Antibody design against a DUF7668 domain-containing protein

The target is a DUF7668 domain-containing protein from Rhodospirillales, and the sequence used may represent just one domain of it. The site spans a face of strands and the neighbouring helices and loops, mixing acidic, basic and hydrophobic side chains.

Target sequence: MAKATRFSLSDGERQAIADLVGVLARGAFEDLVRDGRAGRLSAAELKRVIAQYGRRLTELPGSAFDLADCYRLEDKPEKLAIDLPLWTVEDGRSDLTLSLTLQRMGSEIALRIDDLHVL

Starting antibody Fv: VH: EVQLVESGGGLVQPDGSLRLSCAVSGYTFSEYYYHNWIRQAPGKGLEWVASVSIGAPPRYNPSVKGRITISRDDSKNTFYLQMNSLRAEDTAVYYCARGENPFSTRKFTVWGQGTLVTVSS VL: DIQLTQSPSSLSASVGDRVTITCRASQSVKDVYFNRLNWYQQKPGKAPKLLIYAADFLQSGVPSRFSGSGSGTDFTLTISSLQPEDFATYYCQQHWNGIYTFGQGTKVEIK

This is the structural model for those sequences.
Amino acid sequence: MAKATRFSLSDGERQAIADLVGVLARGAFEDLVRDGRAGRLSAAELKRVIAQYGRRLTELPGSAFDLADCYRLEDKPEKLAIDLPLWTVEDGRSDLTLSLTLQRMGSEIALRIDDLHVL
Amino acid sequence: EVQLVESGGGLVQPDGSLRLSCAVSGYTFSEYYYHNWIRQAPGKGLEWVASVSIGAPPRYNPSVKGRITISRDDSKNTFYLQMNSLRAEDTAVYYCARGENPFSTRKFTVWGQGTLVTVSS
Amino acid sequence: DIQLTQSPSSLSASVGDRVTITCRASQSVKDVYFNRLNWYQQKPGKAPKLLIYAADFLQSGVPSRFSGSGSGTDFTLTISSLQPEDFATYYCQQHWNGIYTFGQGTKVEIK
Repeated sequence: MAKATRFSLSDGERQAIADLVGVLARGAFEDLVRDGRAGRLSAAELKRVIAQYGRRLTELPGSAFDLADCYRLEDKPEKLAIDLPLWTVEDGRSDLTLSLTLQRMGSEIALRIDDLHVL
Repeated sequence: EVQLVESGGGLVQPDGSLRLSCAVSGYTFSEYYYHNWIRQAPGKGLEWVASVSIGAPPRYNPSVKGRITISRDDSKNTFYLQMNSLRAEDTAVYYCARGENPFSTRKFTVWGQGTLVTVSS
Repeated sequence: DIQLTQSPSSLSASVGDRVTITCRASQSVKDVYFNRLNWYQQKPGKAPKLLIYAADFLQSGVPSRFSGSGSGTDFTLTISSLQPEDFATYYCQQHWNGIYTFGQGTKVEIK
């Protein structure tokens, strides 16, 4: 039986994710490490994965979230798991996938990268 | 109704070439689905061959890389598998399949009925 | 790439039996919260049909007697009470880094 329920992101949550992707697209990886959003990943790891992919990341278009796979975990109800394809200047949508955890904390949102890889 | 229909299979000699087609209907082909070829040799299991999508680079099974090209023609709602330098081990039923969007789950929910390719001298 | 090994390669069973099939991955297919492992059923001369995705999510329209379990490298497909239409070959499948692989298949036959 399913361990998670599909879930829709709020406008505020979408904006928080778009802002994080903007930091990635600008190559400001150290900012993500400093504020904890890089999770277990180092700036060097993020840089390496993006460089190896060989495309230039861009900001997310609004339609990018139609492609997101969002789940609320039954054993961790405060957390949302999100898989989101990134977008590139050269190709638009890519198969380079950003995996995120989003935690709702009252009116605040905590956002963390879990992985960045080709899916 | 979503449908995928393969064509272009047949008998071909070793080192020959063949192009398979998968015609798609019932949805907007230019959406961000992953379109795939999966093959099955007689009496054997399933083997993924290649995938294509808008934007993303085509991906290939390492066992066929260099001999096989996947491509798409949005004006015809069709994607293709060009196979060159064919070998006996390429004999199989070739299925086309749609990977569901979002691609993070990459589940194959819609399949064609398959087209047989036989490589025989 | 990640190799998937199914066990057994074949089995014989009667209608009403509980059937279990295993799939072992050569390395973990778990990504943080989700296992990227799917199960398919295939009958002779037919295209495969998706049963289970992400290890334990039942695909829409699939009977509830089918269930999936496991995490990381070891996965199980269970049919709680085998029906006449369940005699088929079953495949596990994963994808990672743009590459898809299938298990070699498990044939379920009438005893």

The prefixes H: and L: mark the antibody's heavy and light chains, each numbered sequentially, and unprefixed residues belong to the target. Every structure and outcome here is computed rather than measured. Each variant is built on, and compared with, the best design so far, called the baseline.

We begin with H:Ala56Val in CDR-H2, where the alanine rests against Asp95 in a target loop. The variant outperforms the starting design in silico. Valine reaches Ser94 as well as Asp95, and the backbone of H:Ser104 gains a hydrogen bond to Asp69, although H:Tyr34 loses one to Arg93. The branched side chain probably covers the loop more fully. This variant becomes the baseline.

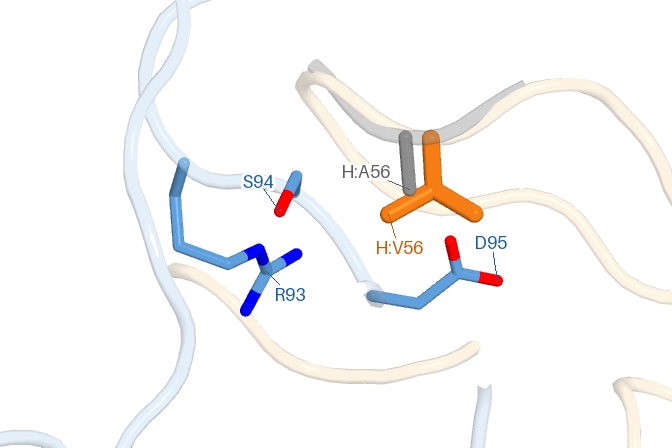
H:Ala56Val beside Arg93, Ser94 and Asp95, with the old side chain gray, the new one orange and target residues blue. Throughout, dashed lines are the polar contacts of just the one model drawn; the description keeps to bonds found in a majority of the models.

The next variant pairs H:Pro57Met with L:Tyr33Thr. The CDR-H2 proline only grazes Tyr53 and Asp95, while the CDR-L1 tyrosine lies against Leu73 and Ala81 and hydrogen-bonds to Thr101. The pair ranks far worse. Methionine merely brushes Arg55, and threonine makes no lasting contact. Losing the tyrosine's reach is a plausible cause, though removing proline may also loosen its loop.

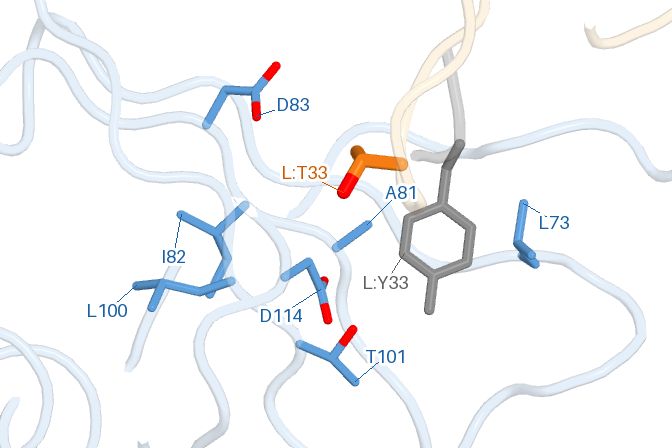
L:Tyr33Thr with Leu73, Ala81, Thr101 and nearby target residues.

Now consider H:Gly55Arg with H:Ser104Asn. The glycine lightly touches Asp91, Arg93 and Ser94, and the serine, in CDR-H3, hydrogen-bonds to Asp69 through both backbone and side chain. This variant underperforms badly in silico, and the antibody cannot be placed reliably. Arginine may crowd the target loop, or asparagine may spoil the fit to Asp69.

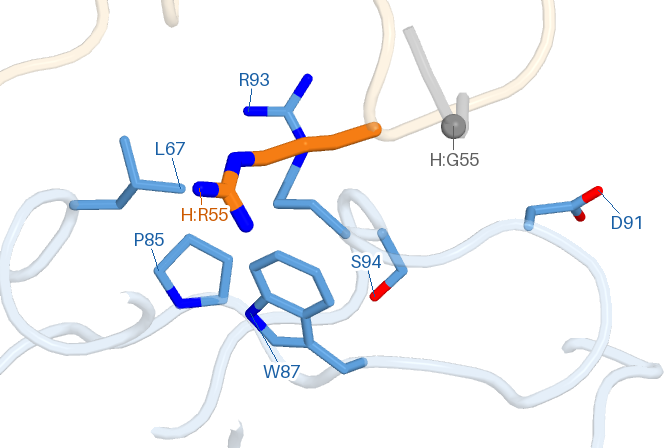
H:Gly55Arg laid onto the baseline pose, near Asp91, Arg93 and Ser94.

H:Phe103Gln changes a CDR-H3 residue whose backbone hydrogen-bonds to Asp69. It is predicted to be harmless, ranking about level with the baseline. Glutamine only skims Asp69 and Leu119, but H:Pro102 settles against Asp69 and L:Gly98 forms a backbone hydrogen bond with Leu119. The ring appears dispensable here, but with no clear gain the change is not kept.

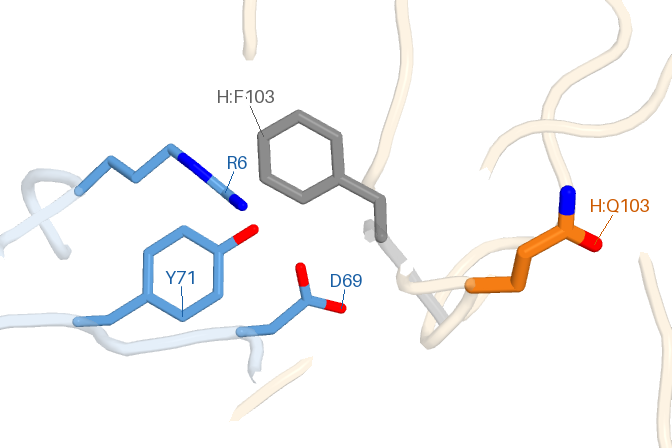
H:Phe103Gln near Arg6, Asp69 and Tyr71.

Another variant combines H:Gly55Lys, at the glycine bordering Asp91, Arg93 and Ser94, with H:Arg59Gln, at an arginine that forms a salt bridge with Asp95. Together they are predicted to be very harmful, and no trustworthy arrangement of the complex emerges. Neutral glutamine cannot supply the salt bridge, and lysine puts bulk and positive charge near Arg93. Either could be responsible.

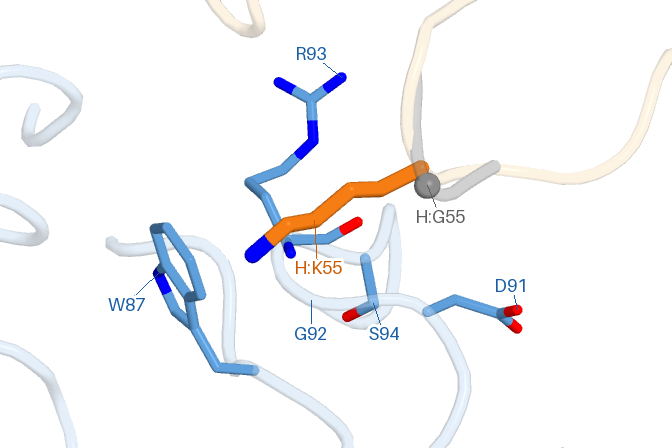
H:Gly55Lys superimposed on the baseline pose, beside Trp87 and the loop from Asp91 to Ser94.

In CDR-H1, H:Tyr32Gln replaces a ring that lies against Leu67 and Arg93. The variant ranks worse. Glutamine hardly reaches Leu67, and neighbouring H:Glu31 takes up contacts with both target residues. An aromatic ring offers a broad face to leucine and arginine alike, which a flexible amide probably cannot match.

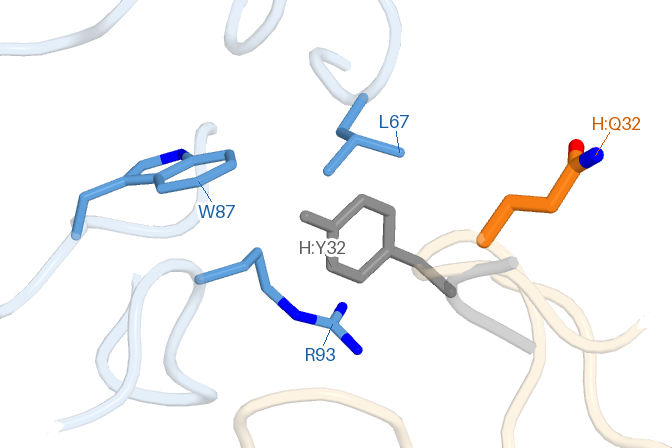
H:Tyr32Gln with Leu67, Trp87 and Arg93.

H:Arg106Ser alters the CDR-H3 arginine that hydrogen-bonds to the backbone of Leu119, the last residue of the target sequence. The change is predicted to destabilize the complex greatly. Serine has no persistent contact, and H:Tyr32 slips off Arg93. New contacts from H:Glu31 and H:Val56 to Arg93, and from L:His95 to Leu119, do not compensate. Arginine's length and charge likely suit the end of the target chain.

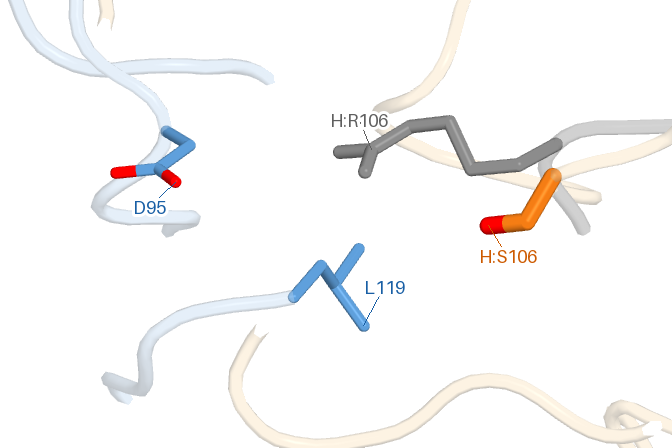
H:Arg106Ser with Asp95 and Leu119.

Next come H:Ser53Trp and L:Val32Phe together. The CDR-H2 serine hydrogen-bonds to Arg93, and the CDR-L1 valine sits against Asp114. The variant ranks far worse, with no dependable placement on the target. Both changes put large rings where small residues already meet the surface, so crowding is plausible at either position.

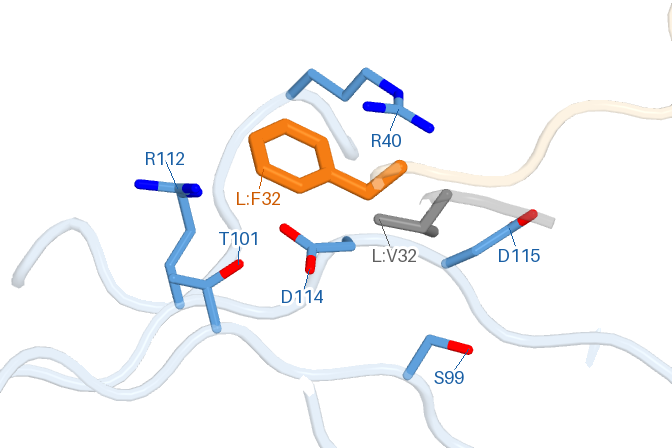
L:Val32Phe among target residues including Arg112, Asp114 and Asp115.

H:Ser53Tyr changes that same serine, the partner of Arg93, on its own. It underperforms by a wide margin in silico, again leaving the binding mode uncertain. A ring here is thus enough to upset the prediction, probably because only a small side chain fits beside Arg93. The effect of L:Val32Phe alone remains unknown.

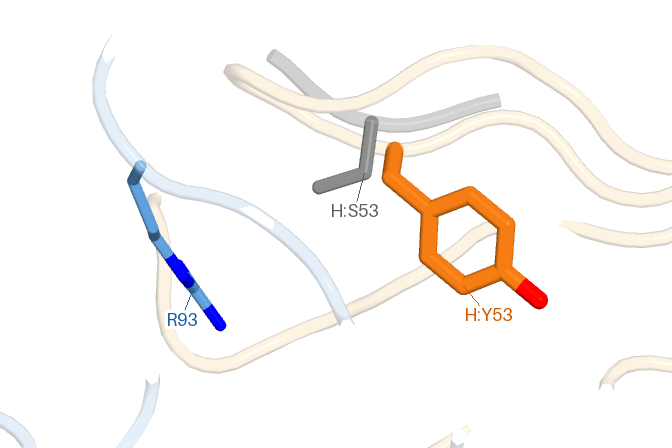
H:Ser53Tyr next to Arg93.

H:Tyr32Met with H:Arg59Asn changes both the ring against Leu67 and Arg93 and the salt-bridge partner of Asp95. The combination is predicted to be severely harmful and yields no convincing model of the complex. Both variants lacking H:Arg59 fare this way, which suggests that its charge matters, but each carries a second change.

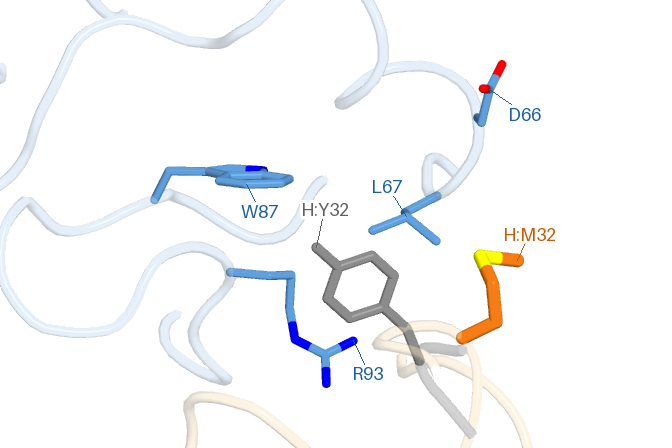
H:Tyr32Met overlaid on the baseline pose, with Asp66, Leu67, Trp87 and Arg93.

H:Tyr32Lys puts a long, charged side chain in place of the ring against Leu67 and Arg93. This variant underperforms in silico. Lysine keeps contact with Leu67 but leaves Arg93 to H:Glu31, while L:His95 gains a hydrogen bond to the Leu119 backbone. As with glutamine, a flexible chain seems unable to serve both of the ring's partners.

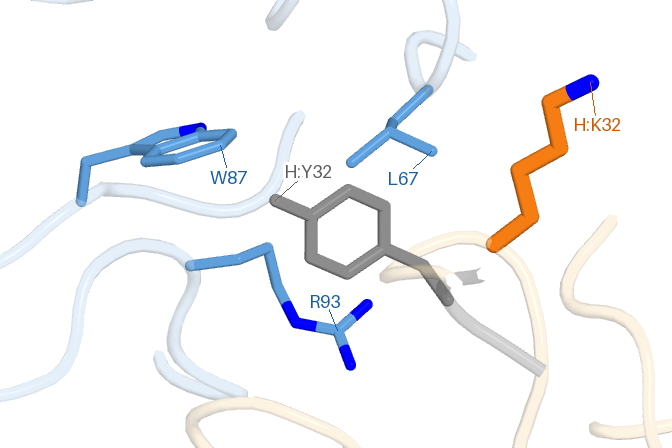
H:Tyr32Lys with Leu67, Trp87 and Arg93.

The following variant joins H:Tyr32Lys, at that same ring, to L:Tyr33His, at the tyrosine touching Leu73, Ala81 and Thr101. It ranks worse than the baseline. Lysine again holds only Leu67. Histidine lies against Ala81, Ile82, Ser99 and Leu100 and hydrogen-bonds to Asp83 and Asp114, while L:Asp31 loses its bond to His117. Since the lysine alone also ranks worse, histidine cannot be blamed, but its new contacts do not rescue the design.

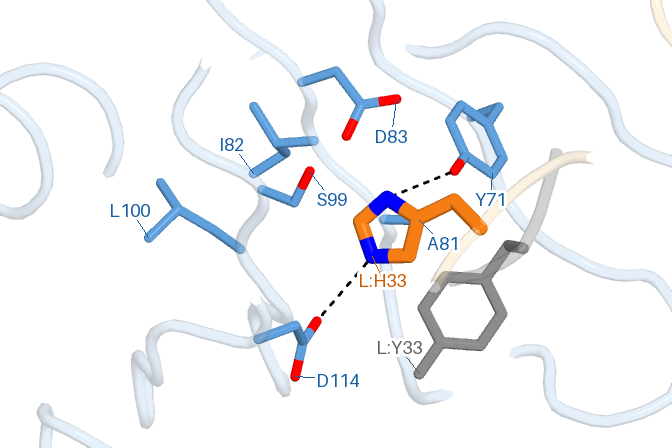
L:Tyr33His among target residues including Ala81, Asp83, Ser99 and Asp114.

H:Arg106Asn returns to the arginine bonded to the Leu119 backbone. The change is predicted to destabilize the complex severely, and the antibody's position becomes uncertain. Asparagine, like serine, can donate hydrogen bonds but is short and neutral, so polarity alone appears insufficient.

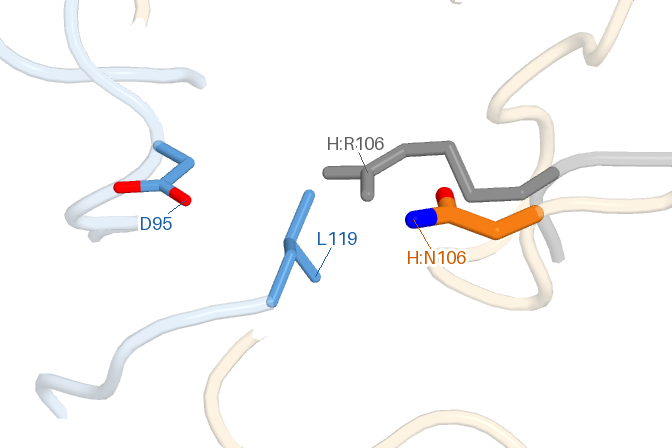
H:Arg106Asn with Asp95 and Leu119.

Now take H:Asn101Arg in CDR-H3 with L:Trp96Arg in CDR-L3. The asparagine just brushes Leu67, and the tryptophan scarcely meets His117. The pair is predicted to stabilize the complex. H:Arg101 hydrogen-bonds to the backbone of Asp66, and L:Arg96 to His117. Elsewhere, H:Ser104 gains a hydrogen bond to Asp83, H:Tyr34 meets Asp95 and H:Arg106 settles against Leu119. The bonds from H:Phe103 to Asp69 and from L:Asp31 to His117 are lost, as is the packing of L:His95 on Leu119. Long, positive donors probably suit this aspartate-rich surface, though neither change can be credited alone. Both enter the baseline.

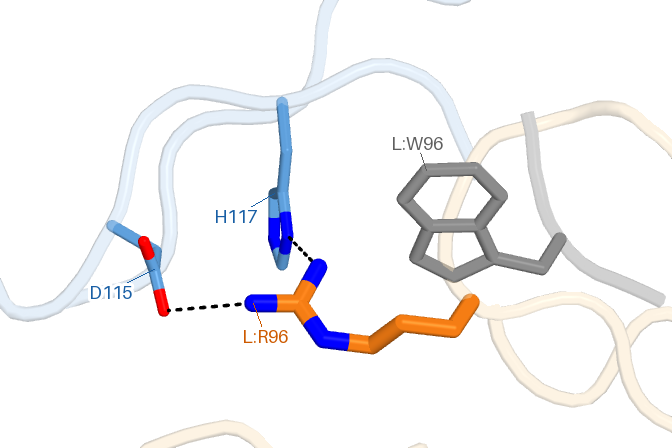
L:Trp96Arg beside Asp115 and His117.

On this baseline, H:Tyr32Leu replaces a residue that lies against Leu67 and Arg93 and hydrogen-bonds to the latter through its backbone. The variant ranks far worse. Leucine keeps no stable contact, and H:Tyr34 leaves Asp95, although H:Val56 now touches Arg93. Hydrophobicity alone seems inadequate, and the results at this position all point to a need for tyrosine's broad ring.

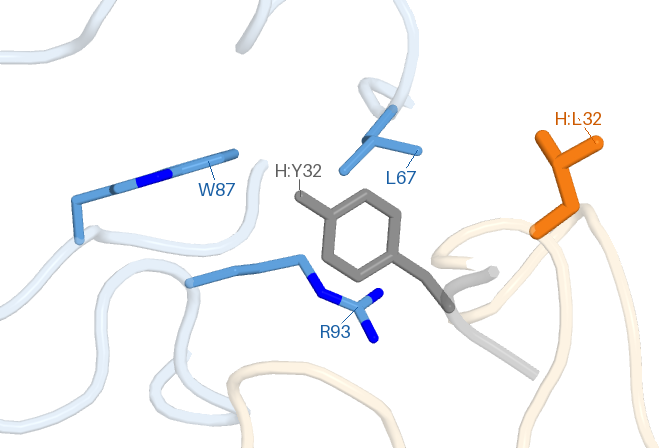
H:Tyr32Leu with Leu67, Trp87 and Arg93.

The best design overall carries H:Ala56Val, H:Asn101Arg and L:Trp96Arg. It ranks far better than the start, and its interface is predicted with confidence.

Final sequence: VH: EVQLVESGGGLVQPDGSLRLSCAVSGYTFSEYYYHNWIRQAPGKGLEWVASVSIGVPPRYNPSVKGRITISRDDSKNTFYLQMNSLRAEDTAVYYCARGERPFSTRKFTVWGQGTLVTVSS VL: DIQLTQSPSSLSASVGDRVTITCRASQSVKDVYFNRLNWYQQKPGKAPKLLIYAADFLQSGVPSRFSGSGSGTDFTLTISSLQPEDFATYYCQQHRNGIYTFGQGTKVEIK

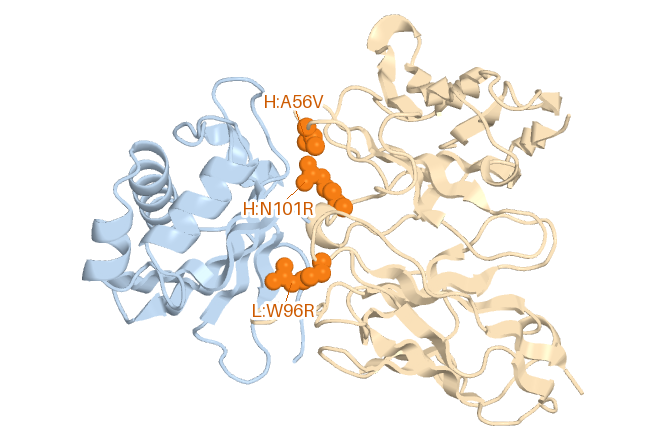
The final complex, with the target pale blue, the antibody pale orange and the side chains that differ from the start as orange spheres.

What does this target want from a binder? Around Leu67 and the loop from Arg93 to Asp95, the predictions favor tyrosine at H:32, a small hydrogen-bonding serine at H:53 and valine at H:56. At Leu119 they favor the long, charged H:Arg106. They also favor arginines at H:101 and L:96, tested only as a pair, reaching Asp66 and His117.

Less certainly, because they were changed only alongside other residues, the predictions support keeping H:Gly55 small, H:Arg59 paired with Asp95, H:Ser104 bonded to Asp69 and Asp83, and a ring at L:33 against the strands. Position H:103 tolerates glutamine. The changes they disfavor most clearly are non-aromatic residues at H:32, bulky rings at H:53 and short, neutral side chains at H:106.